Engineer: The target is a knottin scorpion toxin-like domain-containing protein from a seed plant, possibly just one domain of it, and the binder is an antibody Fv.

Target sequence: MDLSPKLSAVILLLLLLGSTGMECHSQSHRFKGPCVRDANCATVCLTEGFTGGKCEGFRSRCFCIKSC

Starting antibody: VH: EVQLVQSGPELKKPGASVKVSCKASGYTFTSPYMNWVRQAPGQGLEWMGWINTGTGETTYADDFKGRFVFSLDTSVSTAYLQISSLKAEDTAVYYCERLDDFDNWGQGTLVTVSS VL: DIQVTQSPSSLSASVGDRVTITCITSTDILGVLNWYQQKPGKVPKLLISGASTLEPGVPSRFSGSGSGTDFTLTISSLQPEDVATYYCLQSYDWTFTFGQGTKVEIK

Predicted complex (target, then binder):
């Protein structure tokens, strides 16, 4: 059951592309008040080593975002 | 389109009360926060506080703890600001605002307190 | 409440001048600062959020910078339509605080 080298390389590349598209969300530890704008959340999340941030939920909490 | 439409101007005497309404349309009223902002004639913006339109939770700036009360009627997608025991220094334009990704302001409600 | 001190209270400059406006906060707000423009008789308009993120449709001559407690709004080349009062807002804490405002005029 040998796959051709080219087909195996394509399958491996597709798997790598799929995994690089995942996002991990973690609630900010440093954001204090209500999260009302995504840009404000993102600014705090940069200080926590993340690449972005988003206000989520009706309680408006700041969640930090990075590729994982 | 998201719109915030406020009630019309009010002329009151000292000691009276006023209730300013802010009706939201074009989105669900239950999230996110609604802010209230005051601007006295010729003066700067003052943040008064917010109400969470989903939970009814309120927070007031220090200078607005007391005579200022925020409330909601979610059945008509309307937020309210009530000011009791009106003073001449309460004369101002009062704005409602949804400080979210869309930056929506009501048109403002002028409240004039004069004897 | 977090105190915010905005300076200057007013300024007058020529068309094409670089204009800077400063806000200083009483505590570190981790960059959670917005800038607003209010033209006479109009409602305020958000220009910048997160200290440096330009809102859609805002001209690129506007920029924001700063961290910790010190923040600056810059207009790289002042235009006649930029005559307005500018406000910063710290929105990091459970209570928010506007700066006192800076009235910008053309000489």
């Amino acid at each position: 059951m040998d796959l051709s080298p080219k087909l195996s390389a394509v399958i491996l590349l597709l798997l790598l592309l799929g995994s690089t598209g995942m996002e991990c969300h973690s609630q900010s530890h440093r954001f204090k008040g209500p999260c009302v704008r995504d840009a404000n959340c993102a600014t705090v999340c940069l200080t926590e080593g993340f690449t972005g941030g988003k206000c989520e939920g009706f309680r408006s909490r700041c969640f930090c975002i990075k590729s994982c | 389109e998201v719109q915030l439409v406020q009630s019309g101007p009010e002329l009151k005497k000292p000691g009276a009360s006023v209730k300013v309404s802010c009706k939201a349309s074009g989105y669900t009223f239950t999230s996110p926060y609604m802010n209230w902002v005051r601007q006295a004639p010729g003066q700067g913006l003052e943040w008064m506080g917010w109400i969470n339109t989903g939970t009814g939770e309120t927070t007031y700036a220090d200078d607005f703890k007391g005579r200022f009360v925020f409330s909601l009627d979610t059945s008509v997608s309307t937020a309210y600001l009530q000011i009791s025991s009106l003073k001449a220094e309460d004369t101002a334009v009062y704005y409602c605002e949804r400080l979210d990704d869309f930056d929506n302001w009501g048109q403002g409600t002028l409240v004039t307190v004069s004897s | 409440d977090i105190q915010v001190t905005q300076s200057p209270s007013s300024l007058s400059a020529s068309v094409g001048d670089r204009v800077t406006i400063t806000c200083i906060t009483s505590t570190d707000i981790l960059g959670v600062l917005n800038w607003y423009q209010q033209k006479p008789g109009k409602v305020p308009k958000l220009l910048i959020s997160g200290a440096s993120t330009l809102e859609p449709g805002v001209p690129s001559r506007f920029s924001g910078s700063g961290s910790g407690t010190d923040f600056t709004l810059t207009i790289s080349s002042l235009q006649p339509e930029d005559v307005a009062t500018y406000y910063c807002l710290q929105s990091y804490d459970w209570t928010f605080t506007f700066g006192q405002g800076t009235k910008v005029e053309i000489k």

Where does it sit?

Analyst: Mainly against the target's loop from R30 to R37 and the helical residues that follow, including D38, A39, N40, T43 and V44. Numbering runs sequentially along each chain, not by an antibody scheme. Every structure and outcome here is a prediction from computed models, not a measurement.

Engineer: The first mutant swaps heavy-chain D to N at position 100 and light-chain N to Q at position 34. What happens?

Analyst: The modelled interface improves greatly, making this the running best. Heavy-chain N100, in CDR-H3, sheds a negative charge and keeps the backbone hydrogen bond to target R37. Light-chain Q34, in CDR-L1, still hydrogen-bonds to target N40 and now also lies against R37. Its extra length may help, but the swaps share the credit.

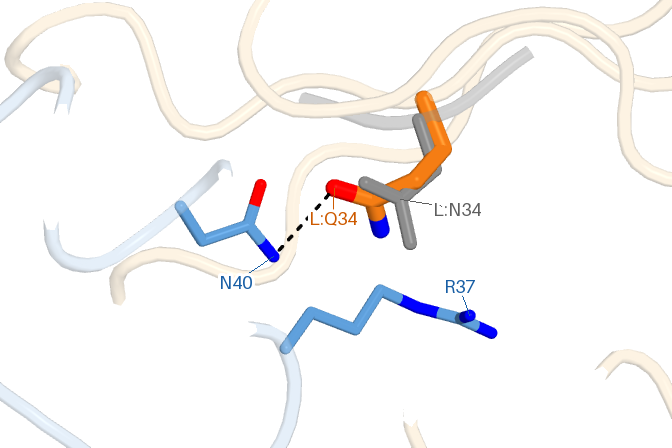
Light-chain N to Q at position 34 beside target R37 and N40, with the old side chain gray, the new one orange and target residues blue. Only one of the repeated predictions is pictured each time, with dashes for its possible hydrogen bonds; the discussion ignores those that don't recur across predictions.

Engineer: Keeping both, what about heavy-chain F to R at position 102?

Analyst: The modelled interface is essentially unchanged, so the phenylalanine stays. Either side chain only grazes target R37, which probably explains why such different chemistry matters so little.

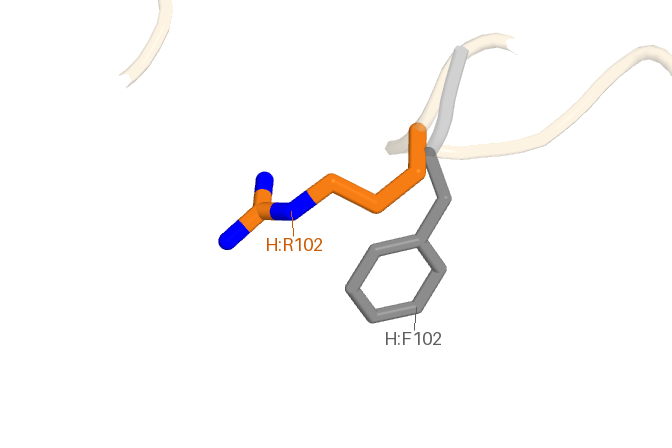
Heavy-chain F to R at position 102, with no target residue near enough to draw.

Engineer: And light-chain G to S at position 50 with D to S at position 93?

Analyst: That pair makes the modelled interface deteriorate sharply. In CDR-L2, G50 hydrogen-bonds to target N40 through its backbone. Serine bonds to A39, N40 and T43, but light-chain T53 loses contact with A39. In CDR-L3, removing D93 breaks the salt bridge to target K32, a loss the new hydrogen bonds may not repay.

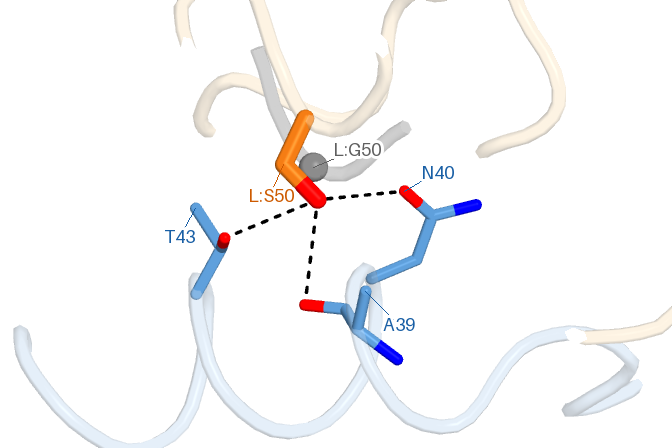
Light-chain G to S at position 50, with target A39, N40 and T43.

Engineer: What of light-chain G to D at position 31 plus Y to F at position 92?

Analyst: The modelled interface deteriorates badly, and no reliable pose emerges. In the running best, G31 just brushes target T43, while Y92 rests on K32 and hydrogen-bonds to the backbone of R30. Phenylalanine lacks the hydroxyl, and aspartate adds charge and bulk, so either could be responsible.

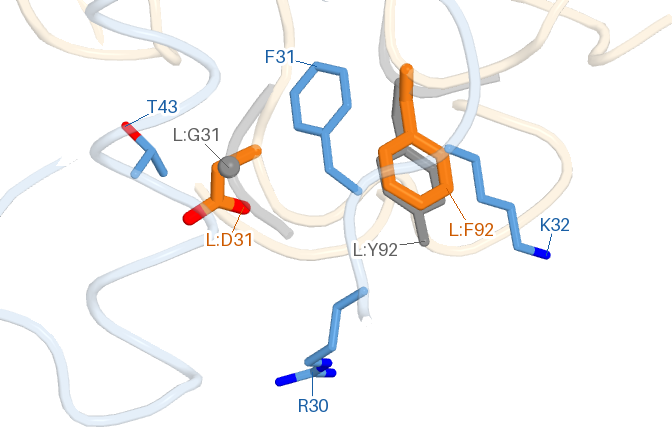
Light-chain Y to F at position 92 and G to D at position 31, with target R30, F31, K32 and T43.

Engineer: Suppose we swap heavy-chain W to F at position 50 and light-chain S to Y at position 49.

Analyst: The modelled interface deteriorates, though less severely. Both replace glancing contacts with closer ones: heavy-chain F50 against target P34, and the framework's light-chain Y49 against R37 and A39. However, heavy-chain N100 loses its backbone bond to R37, and light-chain T53 leaves A39. The added packing may come at its neighbours' expense.

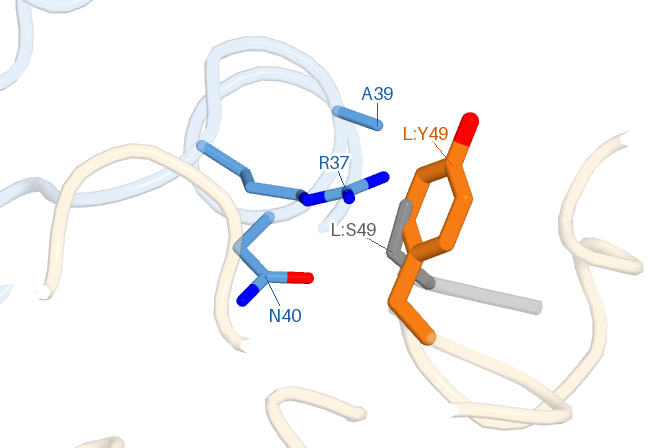
Light-chain S to Y at position 49, with target R37, A39 and N40.

Engineer: How does light-chain G to D at position 50 fare with Y to W at position 92?

Analyst: The deterioration is large, and the model cannot place the antibody with confidence. The swaps put the bonds to target N40 and R30 at risk, perhaps through crowding, but there are no dependable new contacts to check.

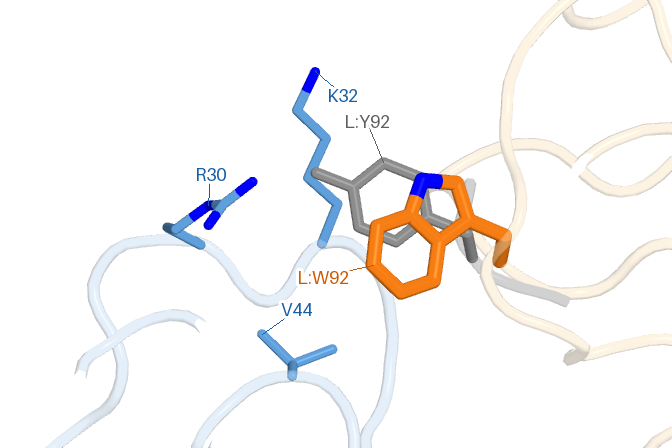
Light-chain Y to W at position 92, with target R30, K32 and V44.

Engineer: Take heavy-chain L to I at position 99 with light-chain G to H at position 50.

Analyst: Here the modelled interface deteriorates steeply. Isoleucine meets target V36 just as leucine does. Histidine presses against A39 and N40, but the backbone bond to N40 disappears, as does light-chain T53's contact with A39. Despite heavy-chain gains at target P34, R59 and S60, I suspect the ring is too bulky beside the helix.

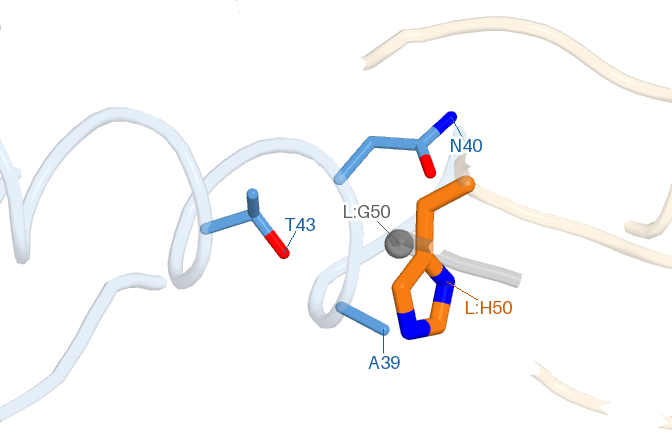
Light-chain G to H at position 50, with target A39, N40 and T43.

Engineer: What does heavy-chain D to Q at position 101 do alone?

Analyst: It leaves the modelled interface about level and is not kept. The aspartate sits near target D38, a like charge. Glutamine removes that pairing and hydrogen-bonds to D38 while retaining the backbone bond with V36. The contacts look better, so they don't explain the flat result.

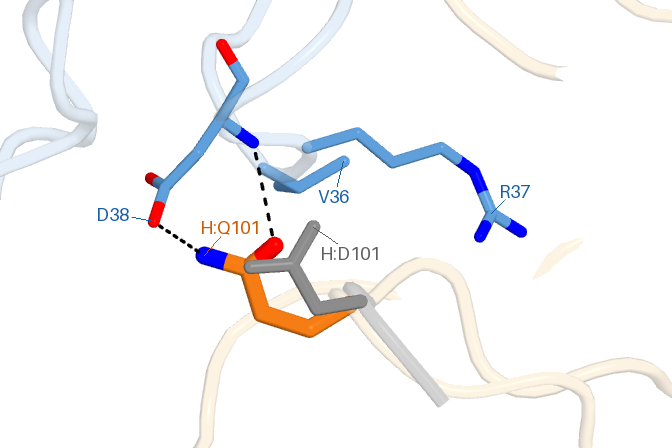
Heavy-chain D to Q at position 101, with target V36, R37 and D38.

Engineer: And light-chain G to H at position 31 with W to L at position 94?

Analyst: A major deterioration follows, with no trustworthy pose. Light-chain W94 ordinarily covers target G33 and P34, and a flat aromatic ring suits proline. Leucine may cover them poorly, or histidine may crowd target T43.

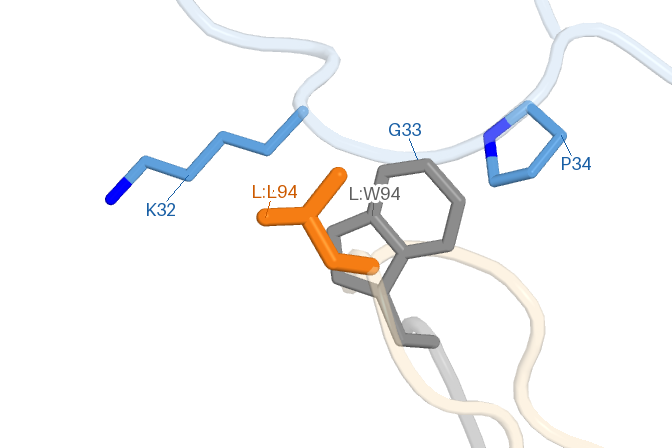
Light-chain W to L at position 94, with target K32, G33 and P34.

Engineer: What about light-chain Q to K at position 34 and Y to Q at position 92?

Analyst: Again the modelled interface deteriorates heavily, leaving the pose uncertain. Lysine puts a positive charge where Q34 meets target R37 and N40, and glutamine removes the ring lying on target K32. Both are plausible costs.

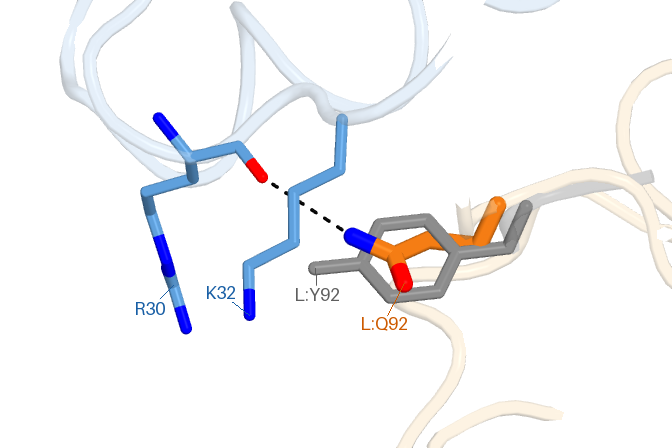
Light-chain Y to Q at position 92, with target R30 and K32.

Engineer: Say we return light-chain Q to N at position 34, alongside Y to F at position 92.

Analyst: The modelled interface deteriorates a great deal. The shorter N34 hardly reaches target R37 or N40. F92 stays on K32 and gains a backbone bond with G33, but loses the bond to R30. That suggests reach and the hydroxyl matter, without separating them.

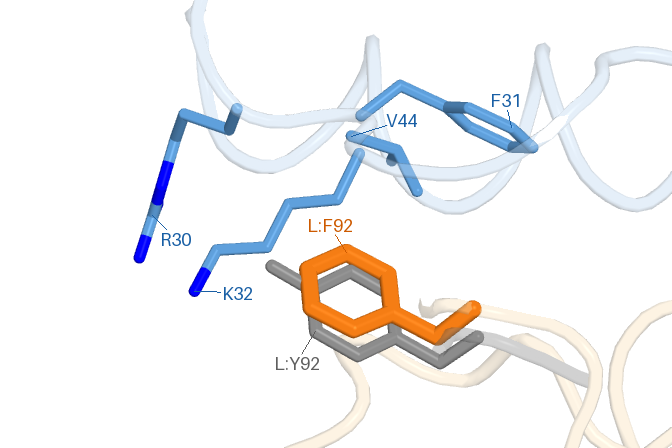
Light-chain Y to F at position 92, with target R30, F31, K32 and V44.

Engineer: And heavy-chain P to Y at position 32 by itself?

Analyst: This one swap causes a large deterioration. The CDR-H1 proline only skims target F58 and S60, and tyrosine makes no stable contact. Heavy-chain N100 also loses its backbone bond to R37. Proline's rigidity may hold the neighbouring loops in shape.

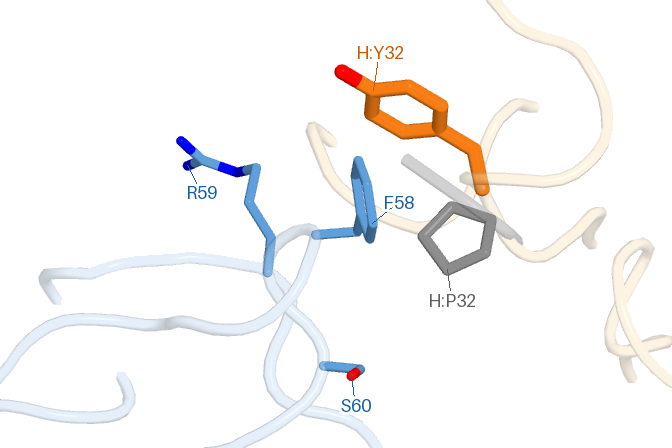
Heavy-chain P to Y at position 32, with target F58, R59 and S60.

Engineer: How about light-chain V to I at position 32 with Y to M at position 92?

Analyst: The modelled interface deteriorates strongly. Isoleucine keeps valine's contact with target N40 and adds V44. Methionine, though, only brushes R30, K32 and G33, so losing tyrosine's ring and hydrogen bond seems the likelier cause.

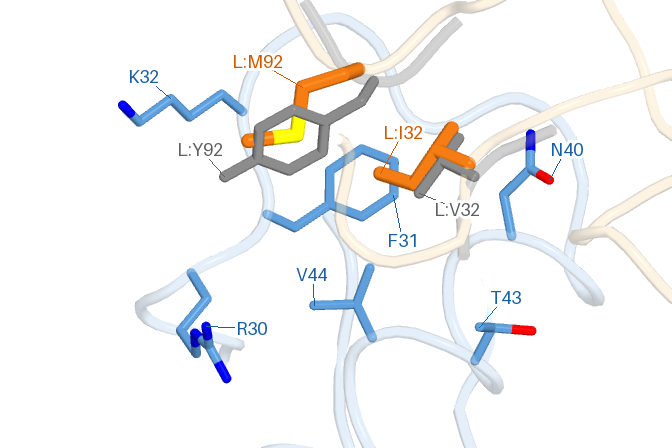
Light-chain Y to M at position 92 and V to I at position 32, with target R30, F31, K32, N40, T43 and V44.

Engineer: What happens with heavy-chain Y to L at position 33?

Analyst: The modelled interface improves, and this becomes the running best. Leucine retains tyrosine's contact with target P34 and adds V36. In CDR-H2, heavy-chain W50 settles against P34, N52 bonds to the backbone of target F58, and T55 meets F58. The smaller hydrophobic side chain may let that loop approach.

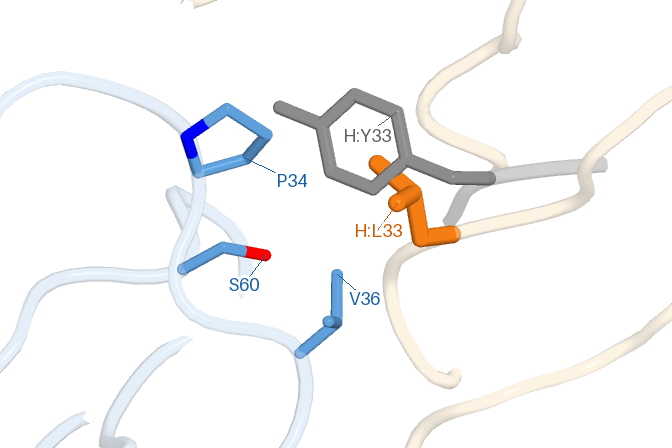
Heavy-chain Y to L at position 33, with target P34, V36 and S60.

Engineer: On top of that, heavy-chain G to K at position 54 and D to N at position 101?

Analyst: The modelled interface improves, so both stay. Lysine lies against target F58, where glycine has no lasting contact. Heavy-chain N101 hydrogen-bonds to target D38 and the V36 backbone, and N100 gains bonds to V36 and S60, though L33 leaves V36. A neutral amide suits the acidic D38, but glutamine here brings no gain, so asparagine cannot be credited alone.

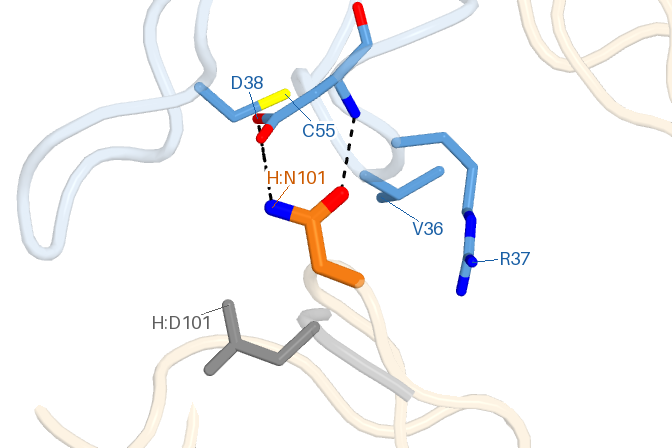
Heavy-chain D to N at position 101, with target V36, R37, D38 and C55.

Engineer: Which design is best overall?

Analyst: That last mutant, with heavy-chain L33, K54, N100 and N101 and light-chain Q34. Its predicted interface is confident and far better than the starting one.

Final antibody: VH: EVQLVQSGPELKKPGASVKVSCKASGYTFTSPLMNWVRQAPGQGLEWMGWINTKTGETTYADDFKGRFVFSLDTSVSTAYLQISSLKAEDTAVYYCERLNNFDNWGQGTLVTVSS VL: DIQVTQSPSSLSASVGDRVTITCITSTDILGVLQWYQQKPGKVPKLLISGASTLEPGVPSRFSGSGSGTDFTLTISSLQPEDVATYYCLQSYDWTFTFGQGTKVEIK

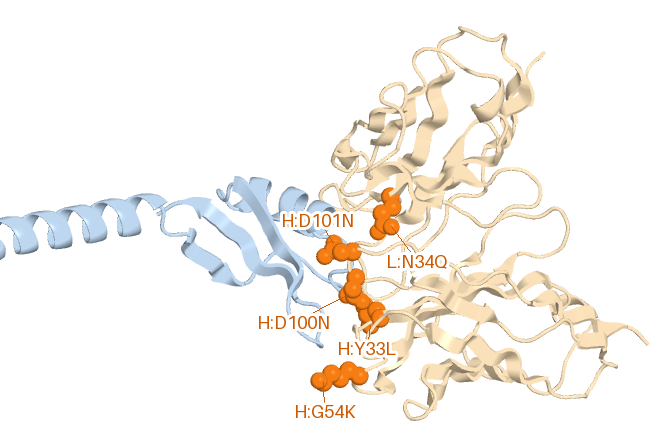
The final complex, with the target pale blue, the antibody pale orange and the changed side chains as orange spheres.

Engineer: So what does this target want from a binder?

Analyst: The predictions favor hydrophobic cover for target P34 and V36, from heavy-chain L33, W50 and L99 and light-chain W94 and F96, plus packing on target F58 from heavy-chain K54 and T55. They favor neutral amides at heavy-chain 100 and 101 along target C35 to D38, and light-chain Q34 reaching target N40. Light-chain D93 and E55 supply acidic partners for target K32 and R37, while light-chain Y92 offers a ring for K32 and a hydrogen bond to R30.

Avoid replacing heavy-chain P32 with tyrosine. Be wary, too, of giving light-chain G31 or G50 a side chain, or of replacing light-chain Y92: every such mutant deteriorates greatly in the models, although each carries a second swap that may share the blame.